Shaping a helical minibinder for a cupin domain

The target is a cupin type-2 domain-containing protein from Actinomycetes. Its binding site consists mainly of beta strands bearing aromatic and aliphatic side chains, with loops at the margins. The binder is an 81-residue miniprotein that meets this surface with helices 1 and 3.

Target sequence: MIGMRIAGGLLAVATLTAATACSTSDQTTHAKGTTAATASPAAMASSRPTETLKPLLQQALPNVKGKTFTSAIVDFPPNASALPHRHGKAFVYAYVLEGTVRSKLDDKPVTTYHQGENWVEQPGAHHVLTENVSSTKPAKLLVVFVSNTGDKLKVDDPKS

Starting binder sequence: DEQRLKEAFGRFLKAGIELTQGINTPQAPALFAELERRFADVERAAGRVPPTEDTENAHLFYTAAKTYFAALYRAFRRAQQ

Here is the predicted structure of the unmutated complex.
Amino acid sequence: MIGMRIAGGLLAVATLTAATACSTSDQTTHAKGTTAATASPAAMASSRPTETLKPLLQQALPNVKGKTFTSAIVDFPPNASALPHRHGKAFVYAYVLEGTVRSKLDDKPVTTYHQGENWVEQPGAHHVLTENVSSTKPAKLLVVFVSNTGDKLKVDDPKS
Amino acid sequence: DEQRLKEAFGRFLKAGIELTQGINTPQAPALFAELERRFADVERAAGRVPPTEDTENAHLFYTAAKTYFAALYRAFRRAQQ
């Protein structure tokens, strides 16, 4: 019988939420990122709400040495936008659970994604724009990161 | 192709969230059956990616799906005891 510890990957939310062992994991950095964004009033966007990230599962991939799977829900309140950022060497998958978002990766066109649609972000991609299109309804993403174990999952652009 | 794999992966992940939320309810067996169907879709889509499009990322998608499914299966079995 496979041990309780792996079956608890999803149900062991306390283990995932006990990211206290993760120093500056994306869970914590993402929350701190919103603080930094609000402290940079050089752009009008400083008045917009920022997204929040709720971790779901983080688990080493058993057949891909050195890689970790991380899943999370990202909530975009009405009018929210994320600061431009990168996910380092992580491969990112995003799926729209609720609402509608706009996204711009690198120099590709801004694209609108509706509920049920998805995109990927290759390692090194620059996520220039991520925003909820609605001023009245929330949006919600399911995001998966496949990253080197221990890497930060999100690094906001430097302030200009 | 890779687009079909990405679509299947998203629906599989959504089914996993729904099972997790309902795992201690009478609906859990039906939610697990849905998860199984969505995982089969991921397997089928992964098998259709041609070797010329078979990338390290496609392998990571399938491996992640297998890992997540195994964890959910064990959680489901425990909840049904």
């Amino acid at each position: 019988m496979i041990g309780m510890r792996i079956a608890g990957g999803l149900l062991a939310v306390a283990t995932l939420t006990a990211a206290t062992a993760c120093s500056t994991s994306d869970q914590t950095t993402h929350a701190k990122g919103t603080t930094a964004a609000t402290a940079s009033p050089a752009a009008m966007a400083s008045s917009r709400p920022t997204e929040t990230l709720k971790p779901l599962l983080q688990q080493a991939l058993p057949n891909v040495k050195g890689k970790t799977f991380t899943s999370a829900i990202v909530d975009f309140p009405p009018n929210a936008s994320a600061l431009p950022h990168r996910h380092g060497k992580a491969f990112v998958y995003a799926y729209v659970l609720e609402g509608t978002v706009r996204s711009k990766l690198d120099d590709k066109p801004v694209t609108t994604y509706h509920q049920g649609e998805n995109w990927v972000e290759q390692p090194g991609a620059h996520h220039v724009l991520t925003e909820n299109v609605s001023s009245t309804k929330p949006a919600k993403l399911l995001v998966v990161f496949v990253s080197n174990t221990g890497d930060k999952l999100k690094v906001d652009d430097p302030k200009s | 192709d890779e687009q079909r794999l990405k679509e299947a992966f998203g629906r599989f992940l959504k089914a996993g969230i729904e099972l997790t939320q309902g795992i201690n309810t009478p609906q859990a067996p039906a939610l697990f059956a849905e998860l199984e169907r969505r995982f089969a879709d991921v397997e089928r889509a992964a098998g259709r990616v041609p070797p010329t499009e078979d990338t390290e990322n496609a392998h990571l998608f399938y491996t992640a799906a297998k890992t997540y499914f195994a964890a959910l299966y064990r959680a489901f079995r425990r909840a049904q005891q």

All structures and effects described here are predictions from a model, and none has been checked in the laboratory. Each round is compared with the reference, meaning the best design so far.

We begin on helix 3, where binder Phe61 rests against target Phe91 and Tyr93. What happens when p.Phe61Trp offers them a larger ring system? The variant comes out behind in the prediction, and the starting design remains the reference. No reliable pose emerges, so we can only suspect that tryptophan is too bulky here.

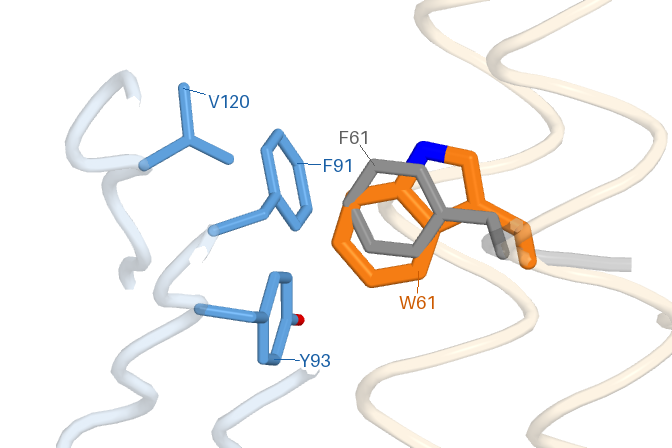
The edit p.Phe61Trp, with the old side chain in gray, the new one in orange, and target Phe91, Tyr93 and Val120 in blue. These views use one predicted model apiece and draw its polar contacts as dashes; the description keeps to bonds found in a majority of the models.

What if p.Phe61Asn puts a small polar amide beside those same two target rings? This edit is predicted to weaken binding and is dropped. Again the binder cannot be placed with confidence, but asparagine would plausibly give up its water without finding good partners on so oily a patch.

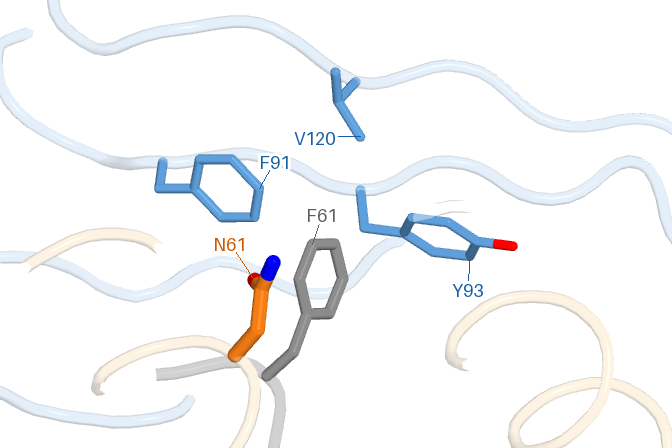
The edit p.Phe61Asn beside target Phe91, Tyr93 and Val120.

On helix 1, binder Gly10 makes a backbone hydrogen bond to target Tyr93. How does the design fare when p.Gly10Leu adds a hydrophobic side chain? The predicted effect is negative, so glycine stays. There is no trustworthy structure to inspect, though the helix may approach the sheet too closely to leave room for leucine.

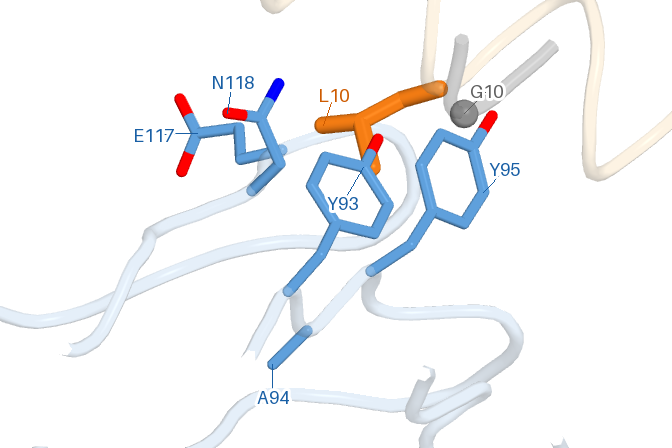
The p.Gly10Leu variant laid onto the earlier design's pose, with target Tyr93, Ala94, Tyr95, Glu117 and Asn118.

Return to binder Phe61, still against target Phe91 and Tyr93. What do you expect from p.Phe61Leu, which exchanges the ring for a branched aliphatic group? It comes out far ahead in the prediction and becomes the reference. Leucine touches both target rings, while binder Thr63 loses contact with target Val64. Since the partners at the edited position are unchanged, the likely explanation is fit: leucine is smaller than phenylalanine or tryptophan and, unlike asparagine, nonpolar.

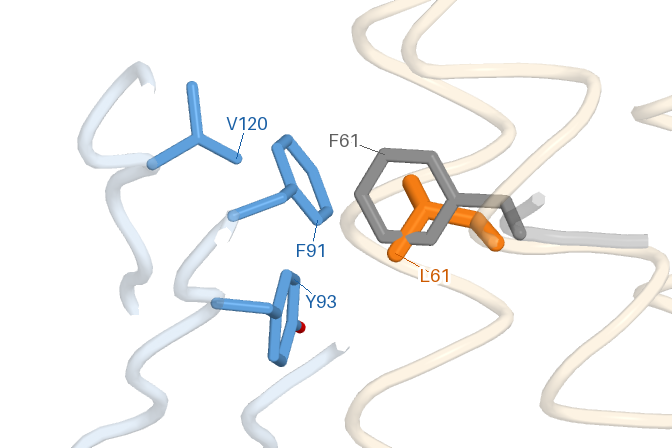
The edit p.Phe61Leu with target Phe91, Tyr93 and Val120.

Binder Lys6 lies against target Tyr93 and Val120 and makes a backbone hydrogen bond to that tyrosine. Does p.Lys6Val help or hurt? It is predicted to destabilize the complex greatly, and lysine is retained. Valine preserves both interactions with Tyr93 but no longer reaches Val120. Shorter reach may contribute, as may the poor helix-forming tendency of a residue branched at its beta carbon.

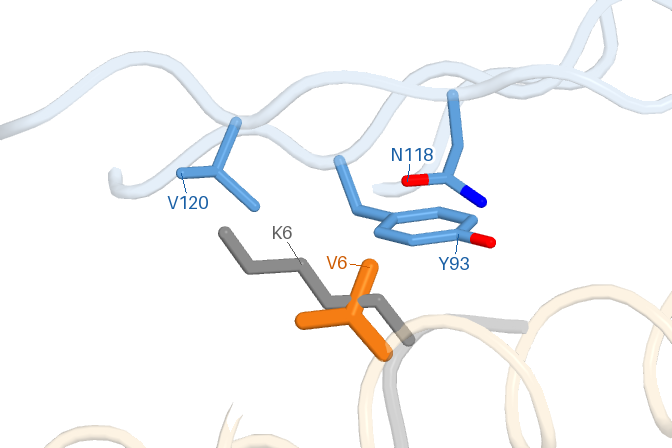
The edit p.Lys6Val near target Tyr93, Asn118 and Val120.

Binder Leu13 sits among target Tyr93, Leu142 and Val144. What follows from p.Leu13Ile, a swap between isomers? The variant is far inferior by the score and is set aside. Its pose is too uncertain to supply contacts. Because the two residues match in size, the position of the branch presumably matters, either for fit or for the helix itself.

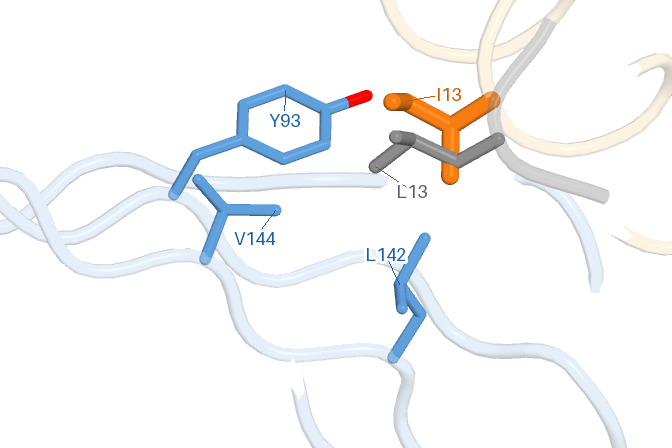
The edit p.Leu13Ile among target Tyr93, Leu142 and Val144.

Back on helix 3, binder Thr63 now touches Leu61 in a target loop. How does a longer, charged side chain, p.Thr63Glu, compare? It is predicted to strengthen binding substantially, and this variant takes over as the reference. Glutamate forms a hydrogen bond to target Asn63 and leans on target Val64. Its length probably lets it serve both the polar and nonpolar parts of the loop, and it generally suits a helix better than threonine.

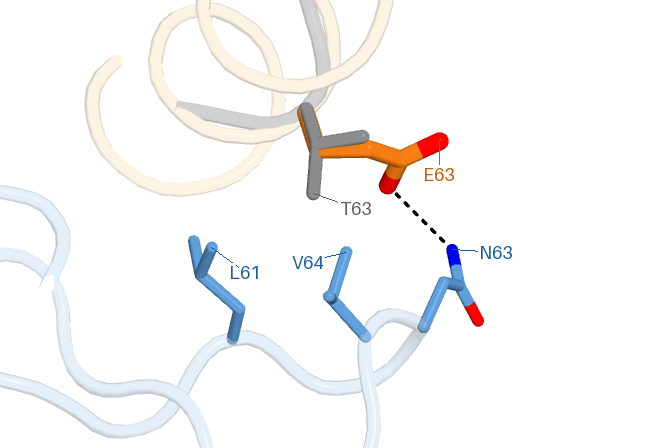
The edit p.Thr63Glu with target Leu61, Asn63 and Val64, the old binder laid onto the new pose.

With that glutamate in place, binder Leu61 still contacts target Phe91 and Tyr93. What does restoring the ring, p.Leu61Phe, do in this setting? It comes out behind in the prediction, so leucine stays. Phenylalanine meets the same two rings. Elsewhere, binder Leu60 gains contact with target Val64 and binder Glu63 settles against target Asn63, but binder Asn57 loses a hydrogen bond to target Gln122. The ring seems to shift its neighbors, and added contacts need not mean a better fit.

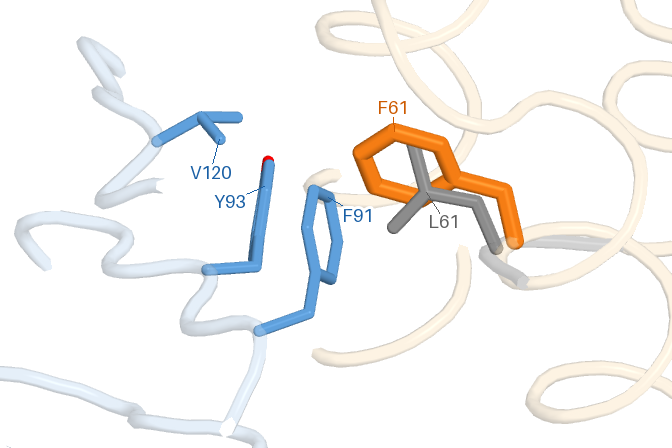
The edit p.Leu61Phe alongside target Phe91, Tyr93 and Val120.

Binder Glu7, on helix 1, only grazes target Asn118. What comes of trading its acid for an imidazole with p.Glu7His? The prediction is essentially unchanged, and the reference stands. Histidine brushes target Gly116 and Asn118, apparently too lightly to matter.

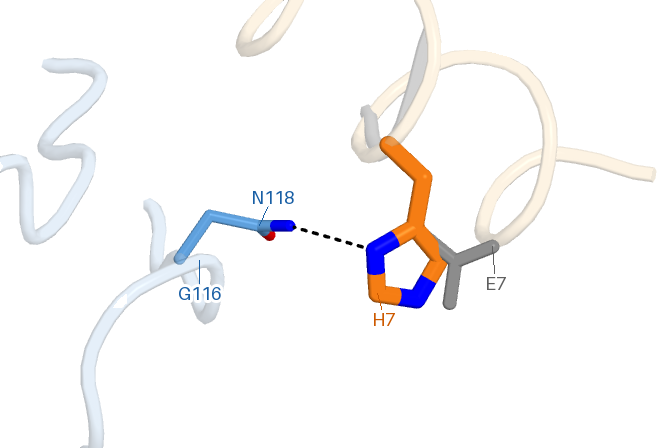
The edit p.Glu7His near target Gly116 and Asn118.

Binder Tyr73, on helix 3, has no consistent partner on the target. What happens when p.Tyr73Ala removes its ring? The two designs are about level by the score, and the edit is not kept. Alanine likewise makes no lasting contact, suggesting that this position contributes little to the interface.

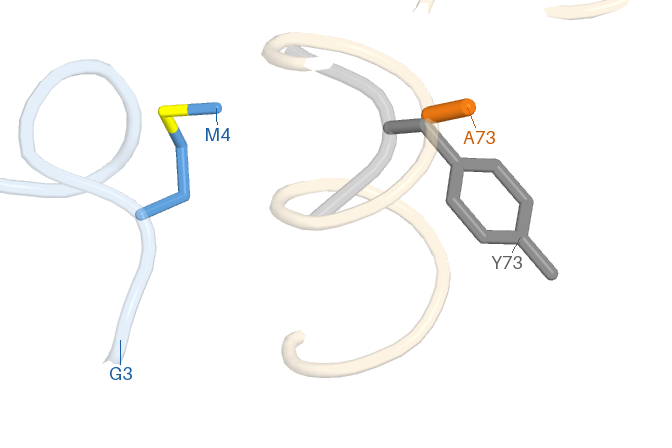
The edit p.Tyr73Ala, with target Gly3 and Met4 drawn.

Binder Ile17, on helix 1, touches target Leu142. How would you rank p.Ile17Tyr, which brings in a large aromatic side chain? It is superior by the score and is carried forward in the reference. Tyrosine keeps Leu142 and also reaches target Leu56, Ile73 and Leu97, while binder Lys14 gains contact with target Tyr95. The ring appears to cover a hydrophobic patch broader than isoleucine can span.

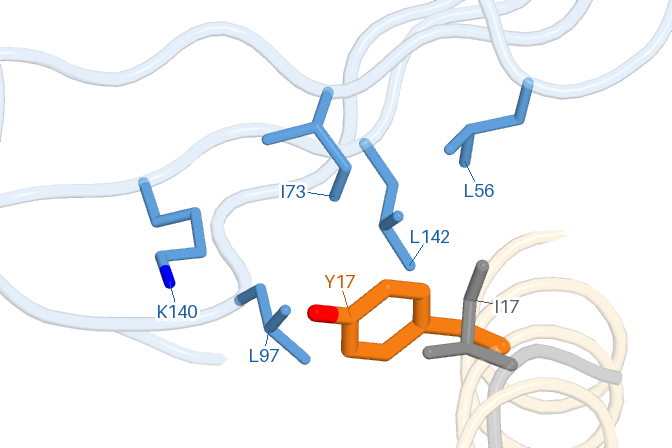
The edit p.Ile17Tyr with target Leu56, Ile73, Leu97, Lys140 and Leu142.

Binder Arg74, on helix 3, forms a hydrogen bond to target Gln59. What is the effect of p.Arg74Tyr? The predicted effect is roughly neutral, and arginine remains. Tyrosine finds no regular partner, and binder Ala71 loses contact with target Leu57. The arginine's bond may be worth little because water can satisfy both groups nearly as well.

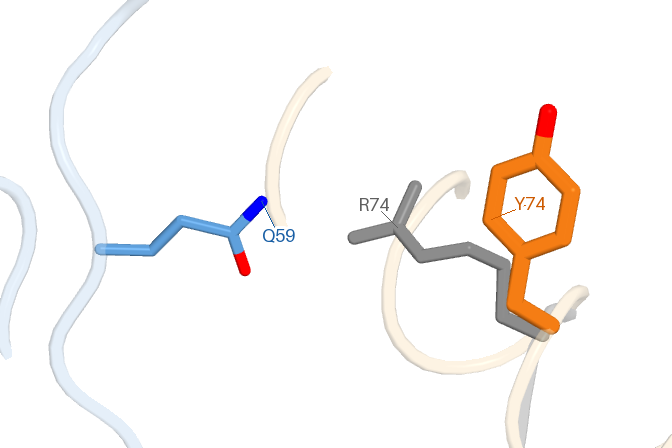
The edit p.Arg74Tyr beside target Gln59.

Consider binder Leu13 again, nestled against target Tyr93, Leu142 and Val144. Where does p.Leu13Tyr leave the design? Binding is predicted to weaken sharply, and the reference holds. Tyrosine touches the same residues, but binder Phe9 loses target Val144, binder Ala71 loses target Leu57, and binder Leu60 moves from target Phe91 to Val64 and Val146. The ring probably forces the binder to sit differently. Together with the isoleucine result, this points to a need for leucine's particular shape.

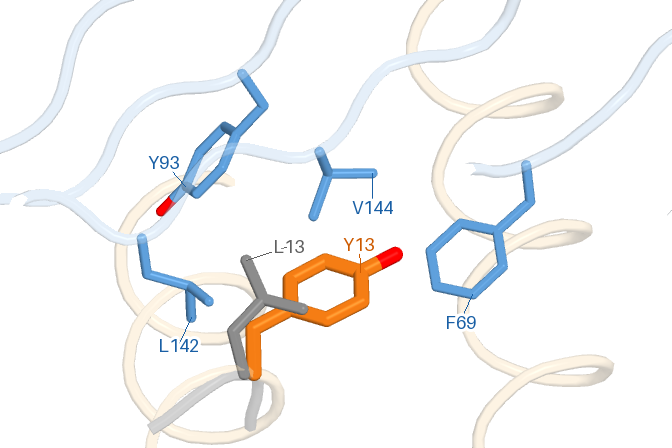
The edit p.Leu13Tyr with target Phe69, Tyr93, Leu142 and Val144, the old binder laid onto the new pose.

Binder Glu7 still just skims target Asn118. What might a neutral amide, p.Glu7Asn, do there? The variant comes out about even in the prediction and is not adopted. Both Asn7 and Gln3 of the binder now form hydrogen bonds to target Asn118, and binder Lys6 gains contact with target Val120. The new bonds may simply replace bonds to water, and the Val120 contact alone does not seem decisive.

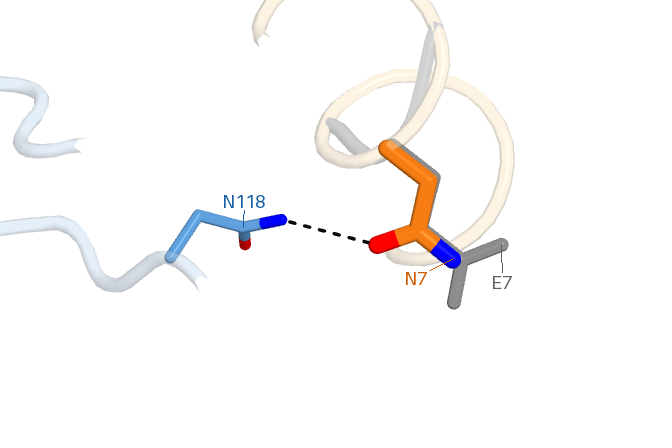
The edit p.Glu7Asn next to target Asn118.

Binder Ala71, on helix 3, rests on target Leu57. How does the complex respond to the much larger side chain of p.Ala71Tyr? Its predicted stability hardly moves, so alanine stays. Tyrosine still contacts only Leu57, while binder Leu60 gains target Val146 and binder Arg74 loses its hydrogen bond to target Gln59. There seems to be room for a ring but little extra surface for it to cover.

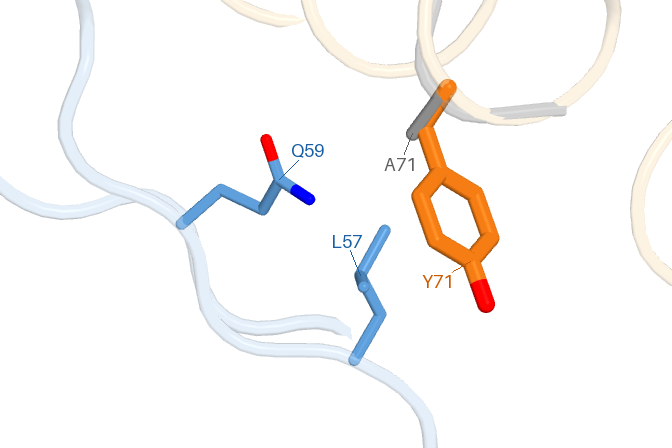
The edit p.Ala71Tyr near target Leu57 and Gln59.

Binder Gln21, on helix 1, makes no persistent contact with the target. Does adding a negative charge through p.Gln21Glu matter? By the score it makes little difference, and the reference is unchanged. Glutamate also has no regular partner, probably because it lies outside the interface. Binder Arg74 again loses its bond to target Gln59 without evident cost.

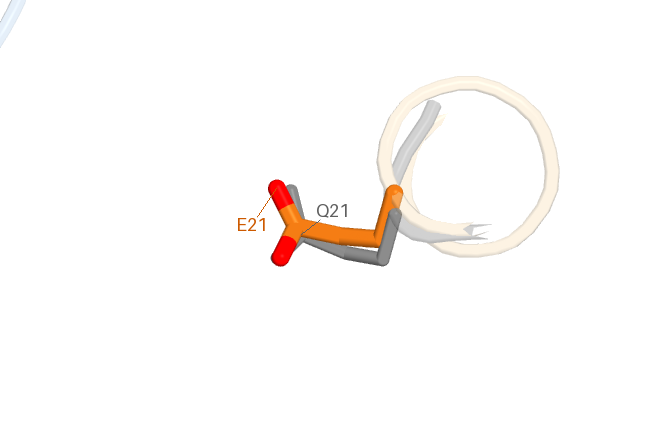
The edit p.Gln21Glu, with no target residue near enough to draw.

Binder Ala64, on helix 3, sits against target Phe69. What does extra hydrophobic bulk, p.Ala64Leu, bring? It is predicted to destabilize the complex, and alanine is kept. Leucine touches target Leu61 and Val146 as well as Phe69, and binder Leu60 also reaches Val146, but binder Ala71 loses target Leu57. The contacts alone do not settle the cause, though leucine may prop the helix away from the sheet.

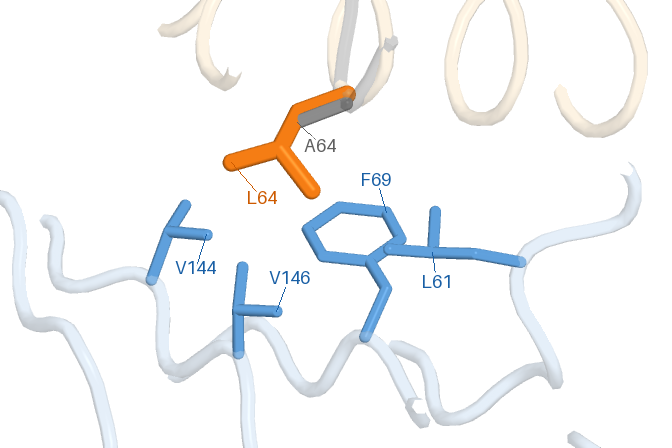
The edit p.Ala64Leu with target Leu61, Phe69, Val144 and Val146, the old binder laid onto the new pose.

The best design of the series carries p.Ile17Tyr/p.Phe61Leu/p.Thr63Glu. It comes out far ahead of the start in the prediction, and its interface is modelled with confidence.

Final binder sequence: DEQRLKEAFGRFLKAGYELTQGINTPQAPALFAELERRFADVERAAGRVPPTEDTENAHLLYEAAKTYFAALYRAFRRAQQ

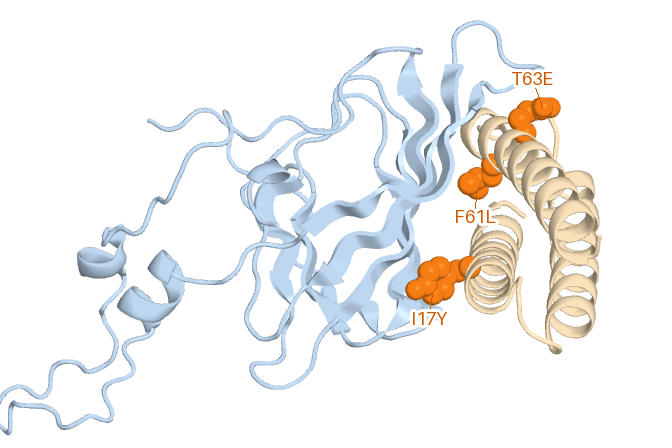
The whole final complex, with the target in pale blue, the binder in pale orange, and side chains that differ from the start as orange spheres.

So what does this target want from a binder? The predictions favor hydrophobic side chains matched to each part of its sheet: binder Leu13 against target Tyr93, Leu142 and Val144, binder Leu61 against target Phe91 and Tyr93, and the broader binder Tyr17 across target Leu56, Ile73, Leu97 and Leu142. At the loop they favor a long polar residue, binder Glu63, that can bond to target Asn63 while lying on Val64. They also favor keeping binder Gly10 and Ala64 small and Lys6 long. Binder Phe9, Lys14, Asn57, Leu60, Thr67 and Tyr68 add to the modelled interface, although no round varies them.

The predictions disfavor extra bulk at binder positions 10 and 64, valine at 6, isoleucine or tyrosine at 13, and either an aromatic ring or a small amide at 61. The edits tried at binder positions 7, 21, 71, 73 and 74 change little, even when hydrogen bonds come or go. Overall, the predictions favor getting side-chain shape to fit the sheet and reaching the neighboring loop over simply adding contacts.